The target is an SH3 domain-containing protein, with this sequence: MRDGYVARWQDREYDASPDGEQVRIYQPDPGDGFTEVRTGRYVRVVPVAEVDEVAYVRTTCSWKGEPFIVLAEHDGWLRVEYTGGRAPIAESLGLEPFDFGVYQGWAPANEVRDLREQRA

The starting antibody Fv, numbered sequentially along each chain, is: VH: QVQLVQSGAEVKKPGSSVKVSCKASGYTFGKFVISWVRQAPGQGLEYLGYINIPFDETNYNEKFKGRVTITADKSTSTAYMELSSLRSEDTAVYYCARGELFSLSIGAPDVWGQGTMVTVSS VL: DVVMTQSPLSLPVTLGQPASISCRSSQSLLDDDGTNLLNWFQQRPGQSPRRLIYKASNRSSGVPDRFSGSGSGTDFTLKISRVEAEDVGVYYCMQNLKSPHTFGQGTKLEIK

Predicted complex (target, then binder):
């Protein structure tokens, strides 16, 4: 499951992090111009002008008949945020008020439906 | 080069509205966030809200709810902030700033416009 | 709203000497992934703010390595290892965990 930027550079897609007039691109293996930031994660800084496409990917799902965005996964649980816009429903589901009008919680991965990436 | 260029300074009467433009160049406007921040003379920075352009979603500081409207036009790579029912305490420099998406919020602004002075004179 | 409190508010420094600015938040800035959503900005006289540090300790591209950020939870520090003349300005911390995003009051750095 993905939540983050991706960038197309030299006909390949990378996980990315924009930074001003530059973009950081990431890969799991060594490569020319890439610097190791930890085992299995390498970064290269490229000018934004060399990047052919930047997009954001986020993951959505359905849980207990309601719509959510998936923020993280941990040991068979999904951290989710309610996108249905109805506070009484969020409260009836036992979701935590994270901020005004914002409800989050943990959903068992085996109870969610319709996991999909939304790309924009 | 990544750049945000804002519309010129404005002088307004109390009770009127102002609309500030923010034109982006040097990057793909429709893939990022535009935030609006203001700074009263001699004061600190105050966050107004943002527009998540990829997903067409807005978030406003509750302090300004009902008075601030943030929009974007992908075809012209321009964001707008409109502040209505102006008061003398709204006198400030208004900045637009680009940010990345971060889950259901935004990352800290990384590229800022030059600022637009709005003076509300009673 | 999350309150961000900076100290000192005024910081006169001799050229070439280190400088340190503290920022404290009214609540923890750790997200669910253990990331501190605390950022530092520099505003030189007459200019727009410029992001220096994001996620507590990451330098933005083009920011000199004499700038560093540290801290976790509610207590954060911006350090300048050796102050230069171009460092004059106002420094702001900012949190982006909770809406509305909020800034500290600012710390004015001056050369004495």
């Amino acid at each position: 499951m993905r939540d983050g930027y991706v960038a197309r550079w030299q006909d390949r897609e990378y996980d990315a992090s924009p930074d001003g007039e530059q973009v950081r691109i990431y890969q799991p293996d060594p490569g020319d111009g890439f610097t190791e930031v930890r085992t299995g994660r390498y970064v290269r800084v490229v000018p934004v002008a060399e990047v052919d496409e930047v997009a954001y990917v986020r993951t959505t799902c359905s849980w207990k008949g309601e719509p959510f965005i998936v923020l993280a996964e941990h040991d068979g649980w999904l951290r989710v945020e309610y996108t249905g816009g109805r506070a009484p429903i969020a409260e009836s589901l036992g979701l935590e008020p994270f901020d005004f009008g914002v409800y989050q919680g943990w959903a068992p991965a085996n109870e969610v439906r319709d996991l999909r990436e939304q790309r924009a | 080069q990544v750049q945000l260029v804002q519309s010129g300074a404005e002088v307004k009467k109390p009770g009127s509205s102002v609309k500030v433009s923010c034109k982006a160049s040097g990057y793909t406007f429709g893939k990022f966030v535009i935030s609006w921040v203001r700074q009263a003379p001699g004061q600190g920075l105050e966050y107004l809200g943002y527009i998540n352009i990829p997903f067409d979603e807005t978030n406003y500081n509750e302090k300004f709810k009902g008075r601030v409207t943030i929009t974007a036009d992908k075809s012209t790579s321009t964001a707008y902030m409109e502040l209505s029912s102006l008061r003398s305490e709204d006198t400030a420099v208004y900045y637009c700033a680009r940010g990345e998406l971060f889950s259901l919020s935004i990352g800290a602004p990384d590229v800022w416009g030059q600022g637009t002075m709005v003076t509300v004179s009673s | 709203d999350v309150v961000m409190t900076q100290s000192p508010l005024s910081l006169p420094v001799t050229l070439g000497q280190p400088a340190s600015i503290s920022c404290r938040s009214s609540q923890s800035l750790l997200d669910d992934d253990g990331t501190n959503l605390l950022n530092w900005f520099q505003q030189r006289p007459g200019q727009s703010p410029r992001r220096l540090i994001y996620k507590a300790s990451n330098r933005s591209s083009g920011v000199p390595d004499r700038f560093s950020g540290s801290g976790s939870g509610t207590d954060f520090t911006l350090k300048i290892s050796r102050v230069e003349a171009e460092d004059v300005g106002v420094y702001y911390c900012m949190q982006n965990l909770k809406s509305p995003h909020t800034f500290g009051q600012g710390t004015k750095l001056e050369i004495k």

All structures and binding outcomes here are predicted by computation, and none has been measured.

The starting antibody serves as the first template, the design on which edits are made and against which they are judged. With light-chain K98E, the design ranks worse. In the template, this CDR-L3 lysine lies against target Phe98 and hydrogen-bonds to its backbone, whereas the glutamate variant cannot be placed reliably on the target. Glutamate cannot donate that bond and would bring a negative charge near target Asp99, either of which could explain the loss. The lysine stays.

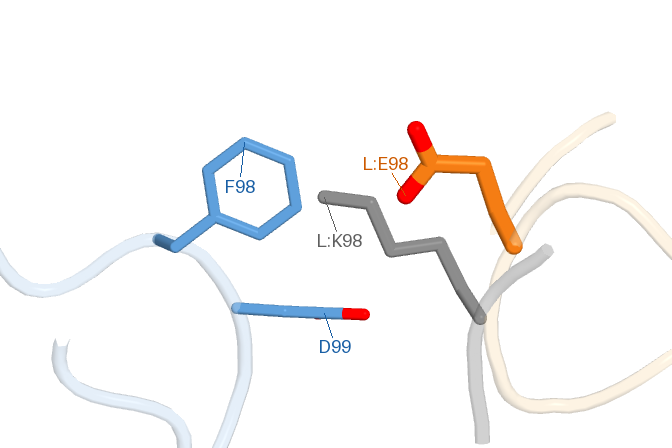
Light-chain K98E beside target Phe98 and Asp99, with the old side chain in gray, the new one in orange and target residues in blue. Only one of the repeated predictions is pictured each time, with dashes for its possible hydrogen bonds; some don't hold up in repeat predictions, and the text doesn't count them.

The next design combines heavy-chain L104I with light-chain S61T, and it ranks about level with the template. Heavy-chain Leu104, in CDR-H3, rests against target Leu71 and Glu81, while the isoleucine meets target Phe98 instead. In CDR-L2, light-chain Ser61 only grazes target Asp19 and Gln22, and the threonine forms a hydrogen bond to that aspartate. The contacts shift without a net gain, and neither edit is kept.

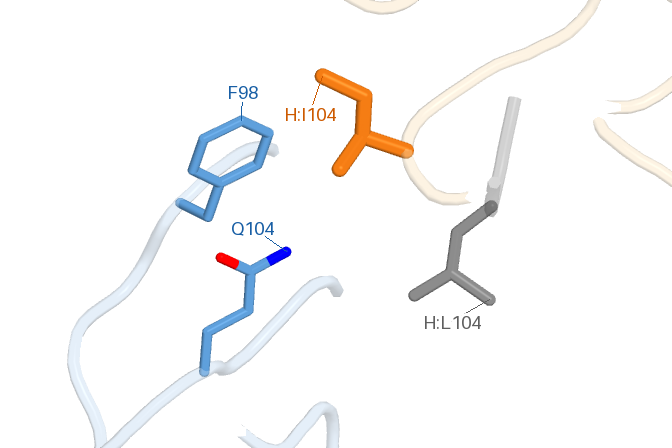
Heavy-chain L104I with target Phe98 and Gln104, the old binder superimposed on the new pose.

Heavy-chain L101I leaves the modelled interface essentially unchanged. Both leucine and isoleucine at this CDR-H3 position make a backbone hydrogen bond to target Tyr5 and nestle against target Tyr5 and Tyr56. These aromatic residues appear to accept either branching pattern in a hydrophobic side chain of this size. The template retains leucine.

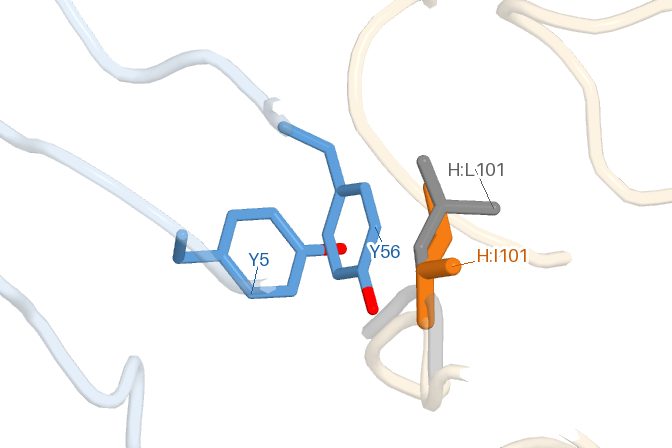
Heavy-chain L101I with target Tyr5 and Tyr56.

Heavy-chain G99W makes the antibody far less likely to bind, by the model. Gly99, at the start of CDR-H3, has only a glancing contact with target Tyr5, and with tryptophan there is no dependable bound arrangement. The large indole may not fit at the base of the loop, or the loop may need a backbone shape that glycine allows. A residue can matter even when it makes little contact, and this glycine remains.

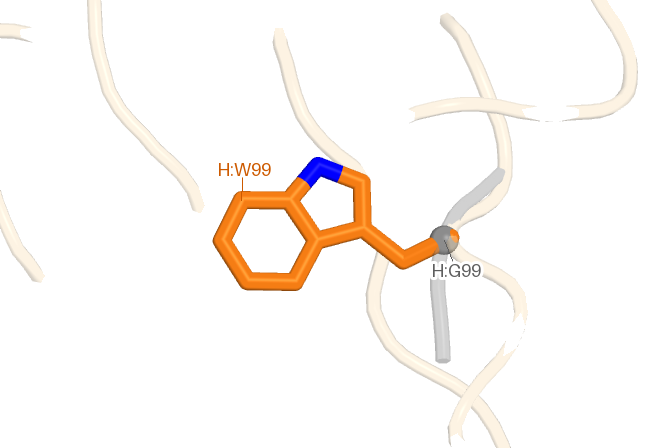
Heavy-chain G99W, with the variant superimposed on the template's pose and no target residue near enough to be drawn.

After light-chain D33G, the ranking is much the same. The CDR-L1 aspartate just brushes target Ala72, and the glycine has no persistent contact with the target. Removing both the side chain and its charge at no evident cost suggests that this position contributes little. The edit is not carried forward.

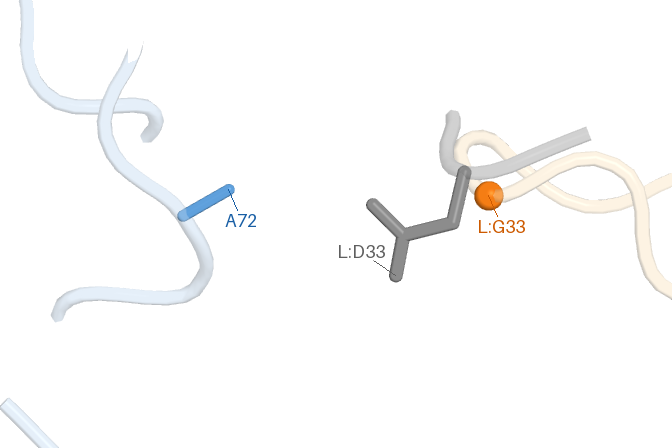
Light-chain D33G near target Ala72.

A framework edit, light-chain Y54W, gives a design about as likely to bind as the template, by the model. The tyrosine makes marginal contact with target Arg24, and the tryptophan makes none that lasts. Aromatic rings can interact favorably with arginine, but only at a suitable distance and angle, which the larger ring does not seem to reach. Tyrosine is retained.

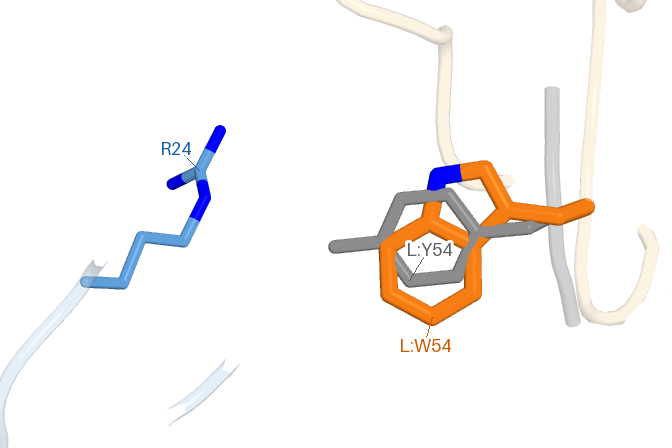
Light-chain Y54W near target Arg24.

Heavy-chain F102I and S103K change adjacent CDR-H3 residues together, and the modelled interface improves. Phe102 only skims target Tyr56, whereas Ile102 makes a backbone hydrogen bond to it. At heavy-chain position 103, lysine preserves the serine's backbone hydrogen bond to target Tyr56. It also lies against target Asp3 and Leu71 and hydrogen-bonds to the Leu71 backbone. Lysine plausibly suits this spot because its long hydrocarbon stem offers packing surface and its charged tip can reach an acceptor that serine cannot. The edits come as a pair, so neither can take the credit alone, and both enter the new template.

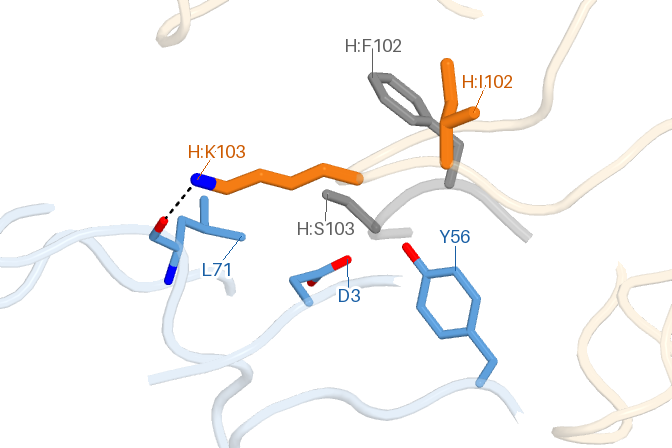
Heavy-chain F102I and S103K with target Asp3, Tyr56 and Leu71.

With heavy-chain P54H, the design ranks far worse. Pro54 in CDR-H2 sits against target Ala120, the last residue of the target sequence, and the model finds no convincing placement for the histidine variant. Proline is compact and restricts the backbone, so a larger, more polar ring may spoil the local fit or the shape of the loop. The template keeps its proline.

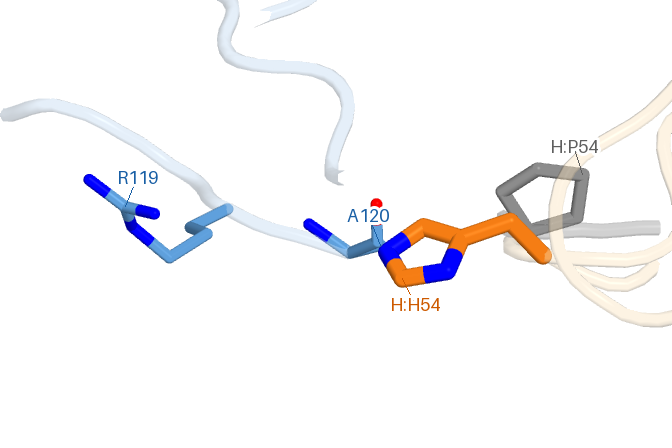
Heavy-chain P54H with target Arg119 and Ala120, the variant superimposed on the template's pose.

When heavy-chain L101P is paired with heavy-chain K103S, the modelled interface deteriorates sharply. In the template, Leu101 engages target Tyr5 and Tyr56, and Lys103 engages target Asp3, Tyr56 and Leu71. The variant's position on the target is too uncertain to assign contacts. Proline has no backbone NH and may distort CDR-H3, while serine gives up the reach of lysine. Since the starting antibody is modelled in place with Ser103, proline is the likelier cause of so large a drop, though this design does not separate the two. Both edits are discarded.

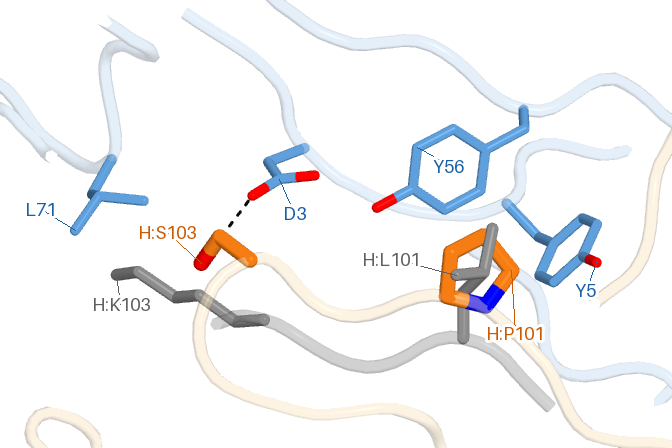
Heavy-chain L101P and K103S with target Asp3, Tyr5, Tyr56 and Leu71.

Heavy-chain T28L, in CDR-H1, ranks far better than the template. The threonine has no stable contact with the target, but leucine settles against target Val48 and Val54. The likely reason for the gain is that a longer, nonpolar side chain covers a hydrophobic patch that the short, polar threonine leaves unused. Nearby contacts change too: heavy-chain Tyr27 now rests on target Gly20, and heavy-chain Gln1 loses a backbone hydrogen bond to target Glu21. This design becomes the template.

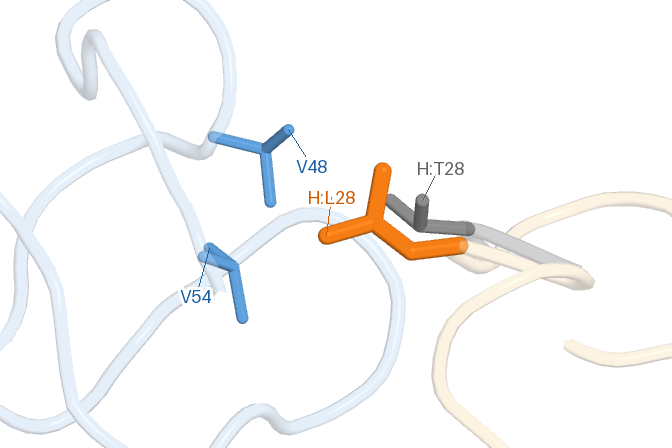
Heavy-chain T28L with target Val48 and Val54, the old binder superimposed on the new pose.

Light-chain S99K makes no appreciable difference to the ranking. In the current template, this CDR-L3 serine is only in faint contact with target Asp99, and the lysine makes a backbone hydrogen bond to it. Opposite charges might suggest a salt bridge, but none appears, and a backbone bond does not require a lysine side chain. Serine stays in place.

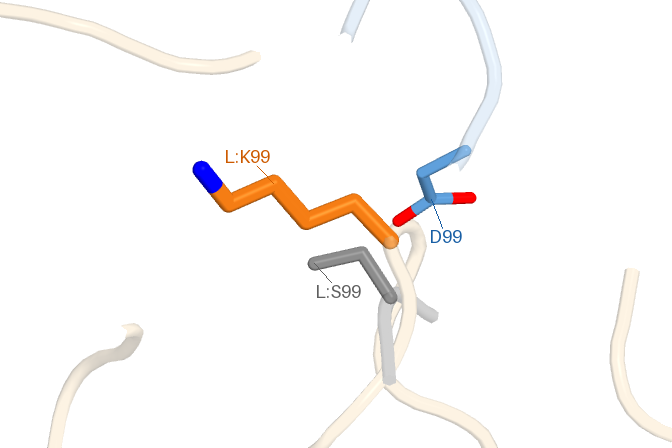
Light-chain S99K beside target Asp99.

With heavy-chain L104G, the antibody is more likely to bind, by the model. Leu104 leans on target Leu71, while the glycine hardly reaches it, so the contacts do not explain the gain. Glycine may relieve crowding or let CDR-H3 adopt a more comfortable shape. That would fit the lack of benefit from the similarly bulky isoleucine, although that edit was made on an earlier template and alongside another. Gly104 joins the template.

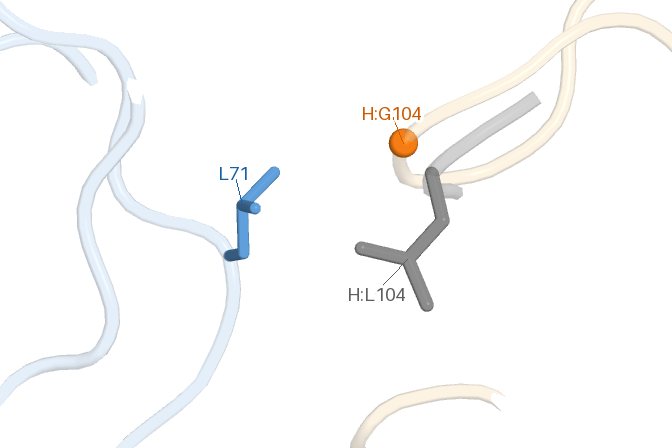
Heavy-chain L104G beside target Leu71.

Heavy-chain K31V and L101I together leave the ranking about where it was. In CDR-H1, Lys31 makes a backbone hydrogen bond to target Tyr5, lies along target Val54 and hydrogen-bonds to the Val54 backbone. Valine loses that last bond but keeps the other interactions and adds packing against Tyr5. Heavy-chain Ile101 retains the backbone bond to target Tyr5 and the contact with target Tyr56, but both it and heavy-chain Glu100 lose their packing against Tyr5. The gains and losses may roughly cancel, and neither edit is adopted.

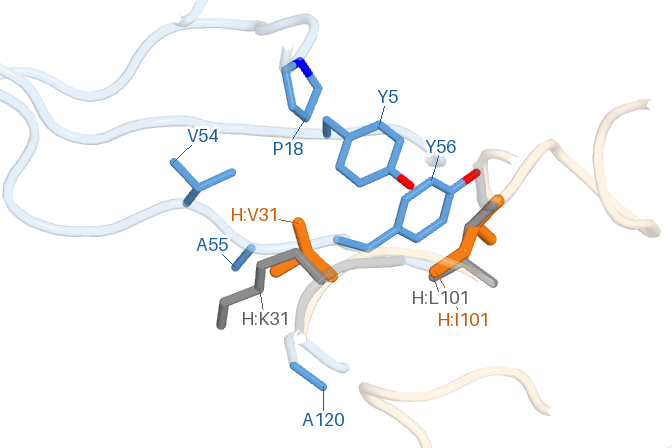
Heavy-chain K31V and L101I among target residues including Tyr5, Val54 and Tyr56.

Combining heavy-chain L28D with heavy-chain L101I makes the modelled interface deteriorate greatly. Where Leu28 covers target Val48 and Val54, aspartate manages only slight contact with Val54. Heavy-chain Tyr27 also loses its contact with target Gly20, and new contacts from heavy-chain Val2 to target Glu21 and from heavy-chain Lys31 to target Ala120 do not compensate. Heavy-chain Ile101 keeps the leucine's interactions with target Tyr5 and Tyr56 and was neutral alone on the starting template. This points to L28D, probably because a short, charged side chain is a poor partner for valines. The template is unchanged.

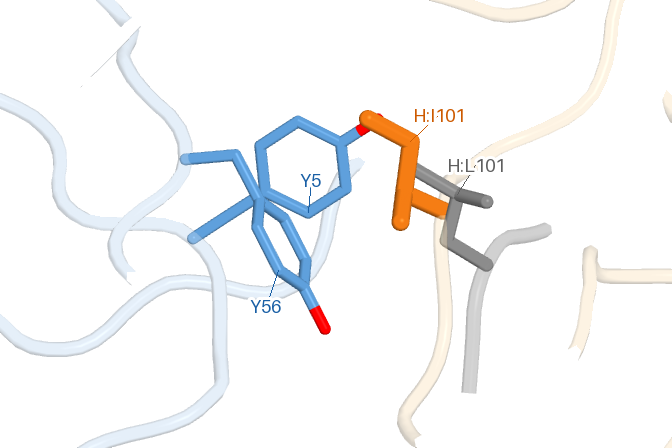
Heavy-chain L101I shown with target Tyr5 and Tyr56.

The best design of the series carries heavy-chain T28L, F102I, S103K and L104G, with the light chain unaltered. It ranks far better than the starting antibody, and its interface is predicted with confidence. Its sequence is: VH: QVQLVQSGAEVKKPGSSVKVSCKASGYLFGKFVISWVRQAPGQGLEYLGYINIPFDETNYNEKFKGRVTITADKSTSTAYMELSSLRSEDTAVYYCARGELIKGSIGAPDVWGQGTMVTVSS VL: DVVMTQSPLSLPVTLGQPASISCRSSQSLLDDDGTNLLNWFQQRPGQSPRRLIYKASNRSSGVPDRFSGSGSGTDFTLKISRVEAEDVGVYYCMQNLKSPHTFGQGTKLEIK

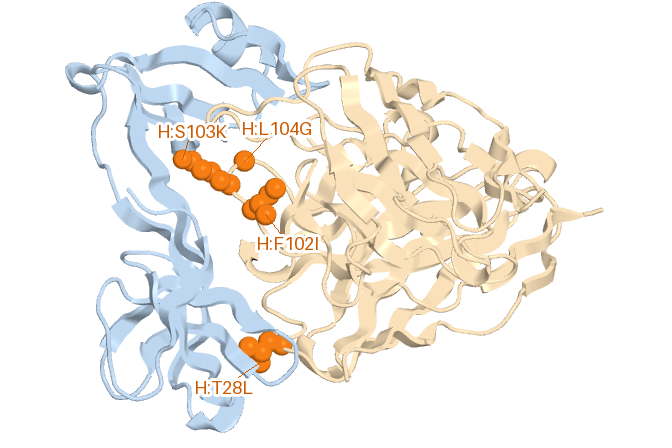
The whole final complex, with the target in pale blue, the binder in pale orange and the side chains that differ from the start as orange spheres.

Against this target, the predictions favor an interface carried mainly by the heavy chain. The clearest preference is for a nonpolar side chain such as leucine at heavy-chain position 28, facing target Val48 and Val54. In CDR-H3, they favor leucine or isoleucine at 101 against target Tyr5 and Tyr56, and the pairing of Ile102 with Lys103, whose long side chain reaches target Asp3 and Leu71. Glycine is preferred to tryptophan at heavy-chain position 99 and to leucine at 104.

Around this core, heavy-chain position 31 appears to accept lysine or valine against target Val54, and heavy-chain Pro54 suits the space by target Ala120. Heavy-chain Phe55 lies against target Tyr56, Arg58, Gln118 and Ala120, and heavy-chain Glu57 forms a salt bridge with target Arg58, though neither position is varied here. Light-chain Lys98 sits against target Phe98 and Asp99, while the edits at light-chain positions 33, 54 and 99 make little difference. The predictions argue against an acidic residue at heavy-chain 28 or light-chain 98, a bulky ring at heavy-chain 99, histidine at heavy-chain 54 and, probably, proline at heavy-chain 101.